# Nanobody design review: a Hymenobacter lipocalin family protein

Target, a lipocalin family protein from Hymenobacter: MKQLEGTWLNSHEENAGDTLVYRPNTYRFPPARGRTGFAFKEYGRFEQFDIAPTDGLAGRPGTWVIEGNSLNKVRIHLNEGPEPDYDLEVISLKNKILKLRKLPVEKSR

Starting nanobody, numbered sequentially rather than by an antibody scheme: QLQLVESGGGLVQAGGSMRLSCAASRNIDDVFMGWHRQAPGKQRELVAKITVLGTYYADSVKGRFTISRDNTKNTVYLQMNSLKVEDTAVYYCAAQPFEEDDIYWGQGTQVTVSS

Modelled complex:
Amino acid sequence: MKQLEGTWLNSHEENAGDTLVYRPNTYRFPPARGRTGFAFKEYGRFEQFDIAPTDGLAGRPGTWVIEGNSLNKVRIHLNEGPEPDYDLEVISLKNKILKLRKLPVEKSR
Amino acid sequence: QLQLVESGGGLVQAGGSMRLSCAASRNIDDVFMGWHRQAPGKQRELVAKITVLGTYYADSVKGRFTISRDNTKNTVYLQMNSLKVEDTAVYYCAAQPFEEDDIYWGQGTQVTVSS
């Protein structure tokens, strides 16, 4: 099912090592100056939020595709900017808590 | 420990249909699931998987195969329609529980498509 669709904000207080924790934007977060995050949208659309949404700024648009050789990876391409493509490895999605790792695409060495 | 048992394979004529089942030894709500196959003399290849973003199919089976799951029965299915001789292979269920790096495999079920 498409449980990952929607807007996810980083719960940095819960991060552990290279595991990043995200919760829905509807979660009652502790106060913070702003939270990074992302949204998975229909038709392979993706947004990355590098700045808090308080000034009405839309996220940085891109695309997501299911990575074909793994059970748990999604490949992200941002439409503009210098950043290379990256993978999000979904470690778990349970009770609206998303745990993932951000990986560079070049991991075969 | 996760055990997987495939069933439903056998002999079928080209153009026919077949449904494979994969029964898991535990609840699969928090398990990534997929199907792979291995034809004689070839490497094992991904056929279909269920991800948190939806389903994925190899190009060779798109439009003909459908993966689904029934979490109440701890079972994943592969519906195979419009079967071709090239679909002849041993089909393996694959599972990767959340928080784990290892993939668990079933013993496989033979599918043979005759012309």
């Amino acid at each position: 099912m498409k449980q990952l669709e929607g807007t996810w904000l980083n719960s940095h207080e819960e991060n552990a090592g290279d595991t990043l924790v995200y919760r829905p934007n509807t979660y009652r977060f502790p106060p913070a100056r702003g939270r990074t995050g992302f949204a998975f949208k229909e038709y392979g659309r993706f947004e990355q939020f590098d700045i808090a949404p308080t000034d009405g700024l839309a996220g940085r648009p891109g695309t997501w595709v299911i990575e074909g050789n793994s059970l748990n990876k999604v490949r992200i391409h941002l439409n503009e900017g210098p950043e290379p493509d990256y993978d999000l490895e979904v470690i778990s999605l349970k009770n609206k808590i998303l745990k993932l790792r951000k990986l560079p695409v070049e991991k075969s060495r | 420990q996760l055990q997987l048992v495939e069933s439903g394979g056998g002999l079928v004529q080209a153009g026919g249909s077949m449904r494979l089942s994969c029964a898991a030894s535990r609840n699969i709500d928090d398990v990534f699931m997929g199907w792979h196959r291995q034809a004689p003399g070839k490497q094992r290849e991904l056929v279909a998987k269920i991800t948190v973003l939806g389903t994925y199919y190899a190009d060779s089976v798109k439009g003909r195969f459908t993966i689904s799951r029934d979490n109440t029965k701890n079972t994943v299915y592969l519906q195979m329609n419009s079967l071709k001789v090239e679909d002849t292979a041993v089909y393996y269920c694959a599972a990767q529980p959340f928080e784990e790096d290892d993939i668990y495999w079933g013993q496989g079920t033979q599918v043979t498509v005759s012309s």

All structures and outcomes here are computed predictions, not laboratory measurements.

## Round 1: G34V + T55L + E99R

Binder G34 and T55 graze target L71 and I66, respectively. E99, in CDR3, hydrogen-bonds to the target's I91 backbone and S92 and forms a salt bridge with its K99. The combination is expected to hurt. It cannot be docked reliably; arginine may repel target K99, but its effect is not isolated.

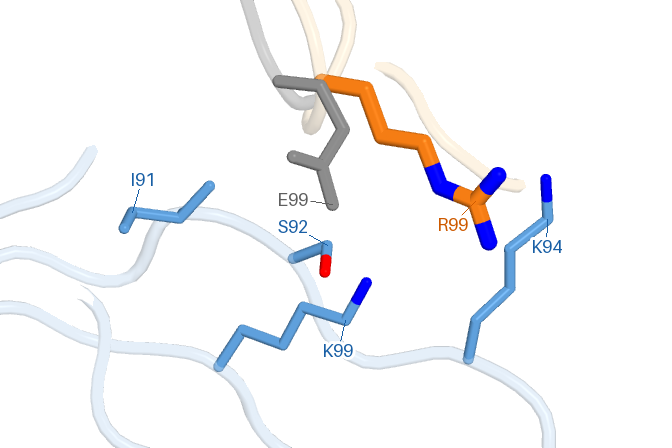
E99R overlaid on the earlier pose near target I91, S92, K94 and K99, with the old side chain gray, the new orange and target residues blue. These views use one predicted model apiece and draw its polar contacts as dashes; the text counts only contacts that most of the models share.

## Round 2: D30P

D30, in CDR1, forms a salt bridge with target K94. Proline gives a poorer predicted binder. Its placement is uncertain, plausibly because it removes the charge pair and constrains the loop.

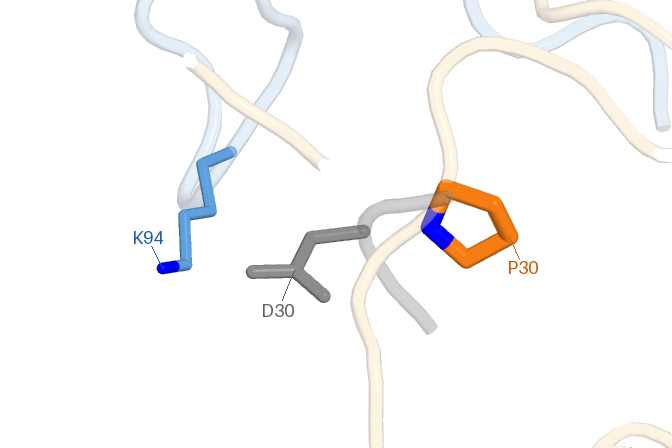
D30P on the earlier pose, beside target K94.

## Round 3: D30S + F32W + E99R

Binder D30 and E99 pair with target lysines, while F32, in CDR1, lies against target L71, N72 and V90. These mutations are expected to hurt. No dependable complex emerges; losing both acids is one possible cause, the bulkier ring another.

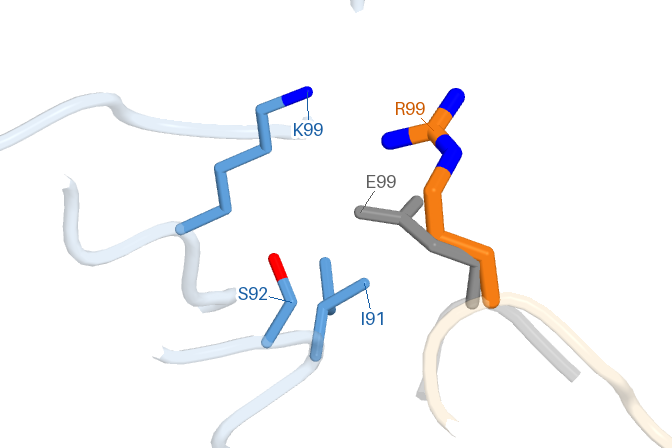
E99R on the earlier pose, near target I91, S92 and K99.

## Round 4: G34I + T55M + Q96M

These binder positions, one in each CDR, lightly contact the target around I66, L71 and N72. The variant is a poorer predicted binder, so the starting sequence remains the working design. The binding mode is unresolved, though added bulk could crowd the interface.

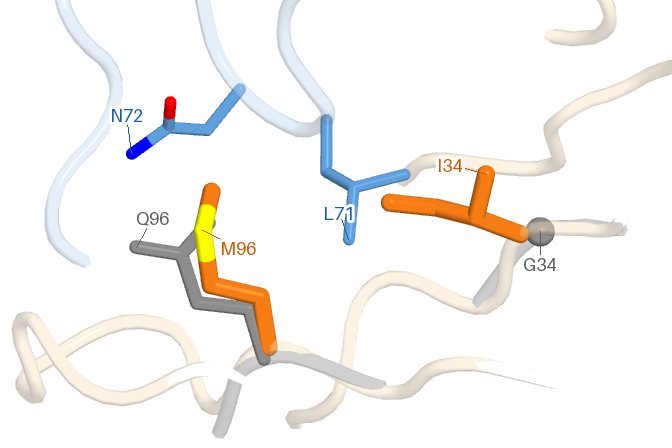
Q96M and G34I on the earlier pose, by target L71 and N72.

## Round 5: A95I

A95, at the base of CDR3, just reaches target L71. Isoleucine is expected to help and enters the working design. It too only grazes L71. Binder K49 trades packing against target S70 for I66, and binder L53 loses target F40, but these contacts do not clearly explain the gain.

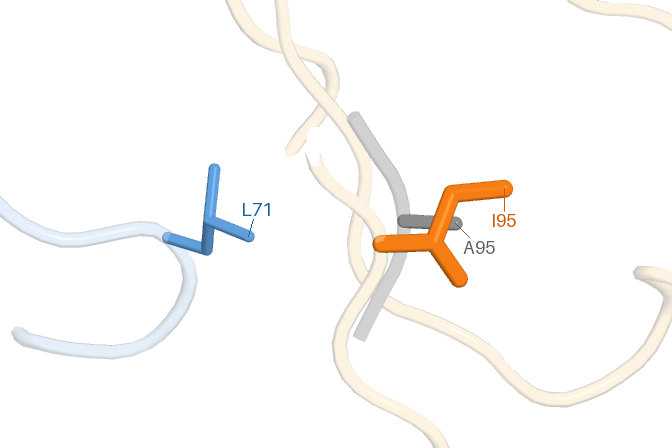
A95I beside target L71.

## Round 6: Q96Y

Q96, in CDR3, brushes target L71 and N72. Tyrosine makes a much poorer predicted binder. The complex becomes uncertain, perhaps because the rigid ring does not fit here.

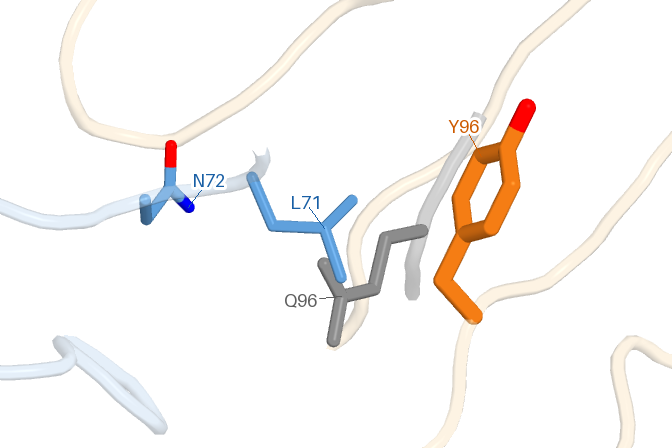
Q96Y with target L71 and N72.

## Round 7: K49Y + L53Y + G54E

In CDR2, K49 contacts target I66 and L71 and hydrogen-bonds to the target backbone at E67 and S70. Binder L53 nestles among target L4, W64, I66 and V74, while G54 skims target K2. Together the mutations are expected to hurt badly. No reliable placement is found, and the two tyrosines may be too large for this surface.

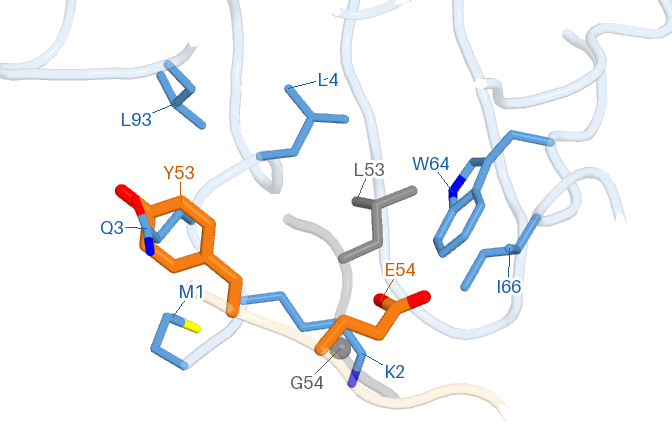
L53Y and G54E on the earlier pose, near target K2, L4, W64 and I66.

## Round 8: L53R

Binder L53 occupies the target's hydrophobic patch at L4, W64, I66 and V74. With arginine, the design is a far poorer predicted binder. It has no settled pose, probably because burying a charge among nonpolar groups is costly.

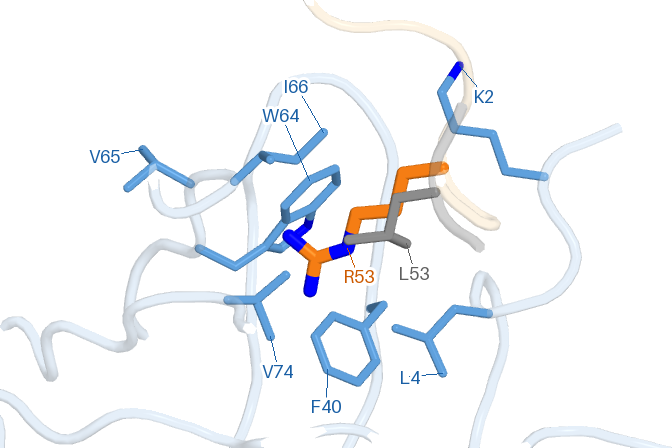
L53R on the earlier pose, among target L4, F40, W64, I66 and V74.

## Round 9: D30A + F32M + I95A

Binder D30 pairs with target K94, F32 covers target L71, N72, V90 and I91, and I95 grazes L71. This set is expected to hurt considerably. Its contacts cannot be assigned, but removing the acid, losing the ring and undoing round 5 could all contribute.

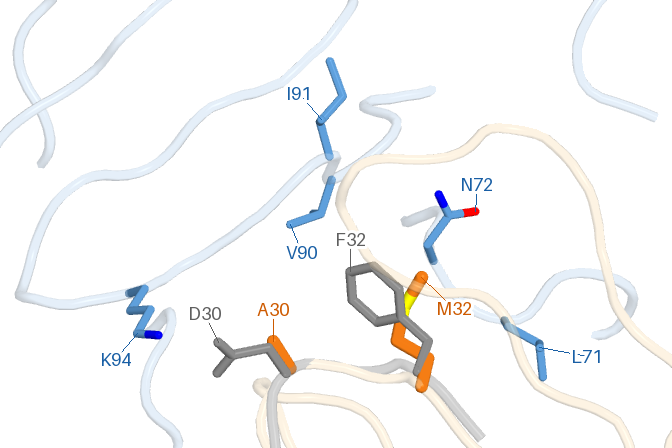
F32M and D30A on the earlier pose, near target L71, N72, V90, I91 and K94.

## Round 10: K49V + T51M + G54Q

In CDR2, K49 bonds to the target backbone, T51 lightly touches target I66 and L71, and G54 skims target K2. The result is a better predicted binder and becomes the working design.

The pose shifts. V49 retains target I66 and L71 without lysine's hydrogen bonds, and M51 reaches target W64, I66, N72, V74 and V90. Q54 hydrogen-bonds to the target's F40 backbone and rests against F40, K41, E42 and W64. Binder H36 and R44 gain hydrogen bonds to target N69, while L53 loses target V74 and E99 its bond to target S92. Methionine's flexible, nonpolar chain plausibly covers the patch better, although no single mutation can take the credit.

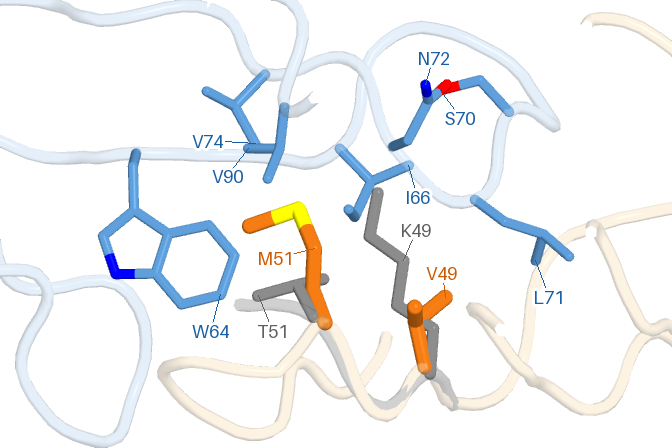
K49V and T51M, with the old binder laid onto the new pose, near target W64, I66, L71, V74 and V90.

## Round 11: I95A + Q96L + E99D

In CDR3, I95 and Q96 touch target L71, and E99 makes a backbone hydrogen bond with target I91. Changing all three is expected to hurt. A95 still grazes L71 and L96 adds target N72, but D99 loses the bond and scarcely reaches I91. That loss or the reversal of round 5 may outweigh the added packing.

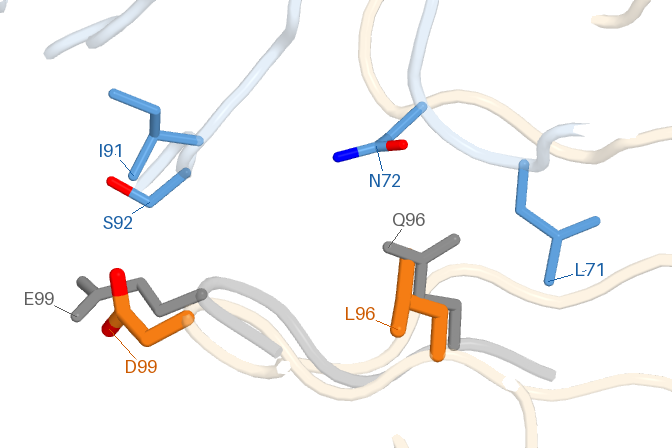
Q96L and E99D with target L71, N72, I91 and S92.

## Round 12: M51T + Q54G + I95A

Binder M51 covers the hydrophobic patch, Q54 bonds to target F40, and I95 brushes target L71. Reverting them yields a much poorer predicted binder. T51 and A95 make only glancing contacts, and G54 makes no consistent one. Binder V52 and L53 pick up target V90 and V74, respectively, apparently too little to compensate. V49, the sole remaining mutation, seems insufficient alone.

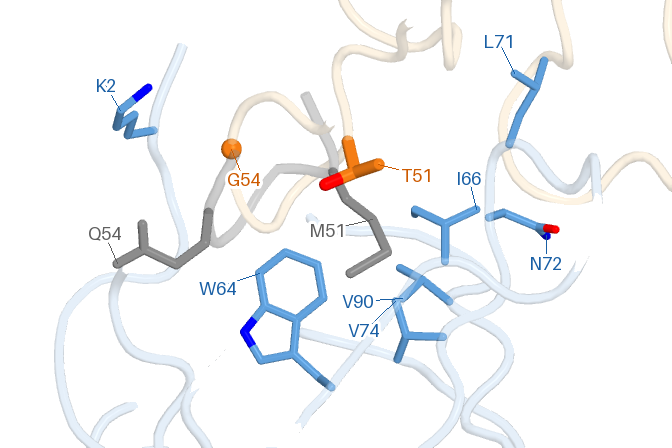
M51T and Q54G near target K2, W64, I66, V74 and V90.

## Round 13: F32M + V52P + Y56G

Binder F32 meets target L71, N72 and V90. In CDR2, V52 touches target L93, and Y56 lies along target W64, V65 and I66. The trio is expected to hurt severely. Docking is uncertain, possibly because two aromatic surfaces disappear while proline restricts CDR2.

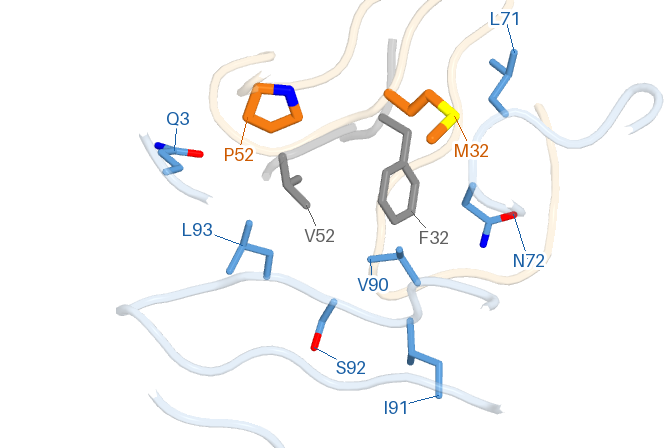
F32M and V52P near target Q3, L71, N72, V90 and L93.

## Round 14: G34K

G34, in CDR1, makes marginal contact with target L71. Lysine produces a far poorer predicted binder. No clear pose forms, suggesting that a long, charged side chain fits badly beside this leucine.

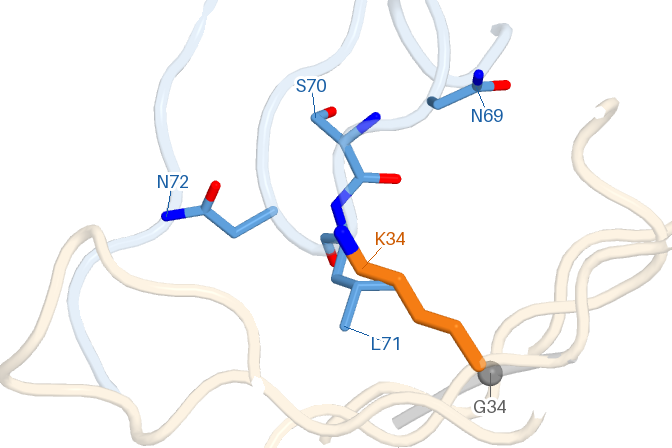
G34K on the earlier pose, by target N69, S70, L71 and N72.

## Round 15: F32I

The binder's F32 ring spans target L71, N72 and V90. Isoleucine is expected to hurt greatly. The placement becomes unreliable, so hydrophobicity alone seems inadequate; the ring's reach and flat shape probably matter.

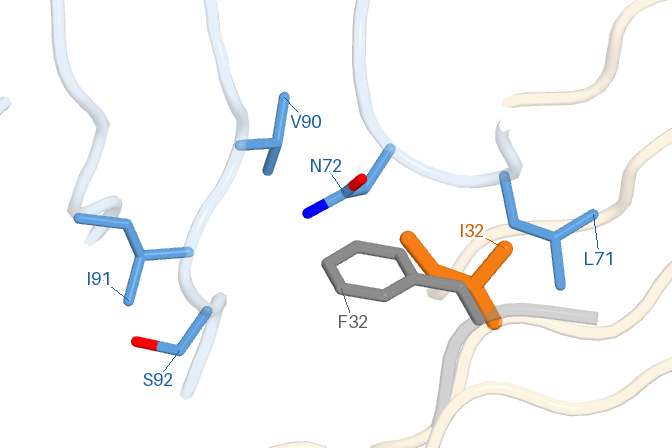
F32I on the earlier pose, near target L71, N72 and V90.

## Round 16: V52F

V52, in CDR2, rests against target L93. Phenylalanine makes a better predicted binder and joins the working design. The ring keeps L93 and adds target K2, Q3, L4 and V90, likely filling space that valine leaves open. Target K2 gains a backbone hydrogen bond with binder D29 and a salt bridge with D30. Binder L46 regains target G68, while H36 and R44 release target N69.

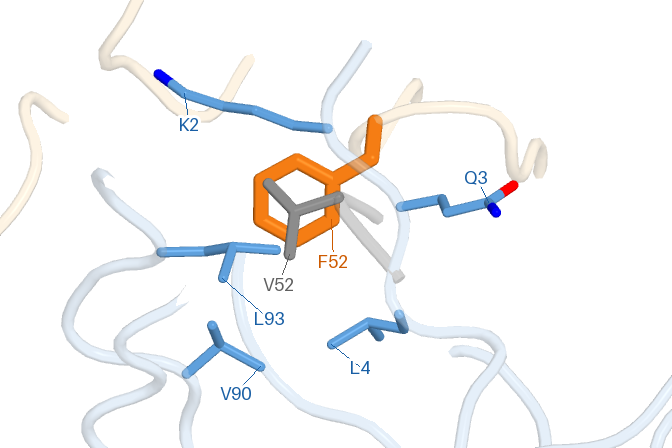
V52F among target K2, Q3, L4, V90 and L93.

## Round 17: F52H

Binder F52 bridges the target's N-terminal residues and its V90 and L93. Histidine is expected to hurt substantially, so F52 stays. H52 retains only L93, the CDR1 bonds to target K2 vanish, and those to target N69 return. A smaller, more polar ring seems ill suited to this largely nonpolar site.

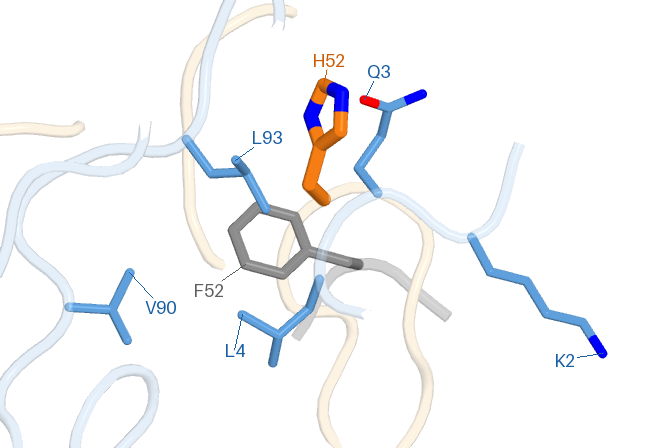
F52H among target K2, Q3, L4, V90 and L93.

## K49V + T51M + V52F + G54Q + A95I

The best design overall comes from round 16. It is a far better predicted binder than the start, with a confidently modelled interface.

Final sequence: QLQLVESGGGLVQAGGSMRLSCAASRNIDDVFMGWHRQAPGKQRELVAVIMFLQTYYADSVKGRFTISRDNTKNTVYLQMNSLKVEDTAVYYCAIQPFEEDDIYWGQGTQVTVSS

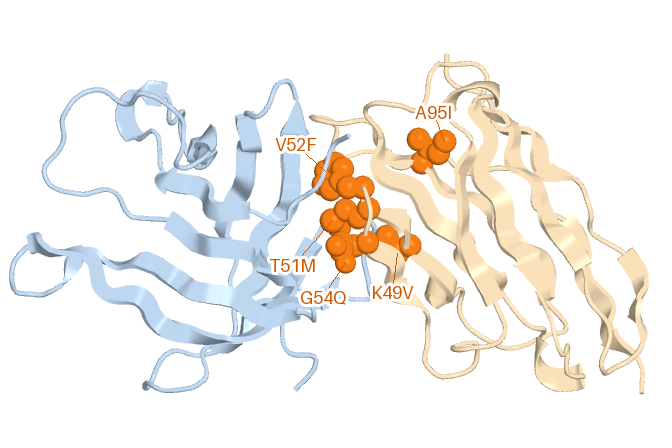
The final complex, with the target pale blue, the binder pale orange and side chains that differ from the start as orange spheres.

The predictions favor broad nonpolar coverage of target L4, I66, L71, V74, V90 and L93. Single mutations support phenylalanine at binder positions 32 and 52, leucine over arginine at 53 before the pose shift, and isoleucine at 95, for unclear reasons. Binder V49, M51 and Q54 are supported as a group. In the final model, Q54 lies against target W64 and I66, and L53 against target M1 and Q3.

Around this core, the models favor acids facing lysines: binder D30 pairs with target K2 and K94, and binder E99 pairs with target K99 while bonding to the I91 backbone. The case for E99 is less direct, since it never changes alone.

On the binder, the predictions argue against proline at 30, isoleucine at 32, histidine at 52, arginine at 53 and tyrosine at 96. Glycine remains the safest choice at 34, where every variant carrying a larger residue is a poorer predicted binder.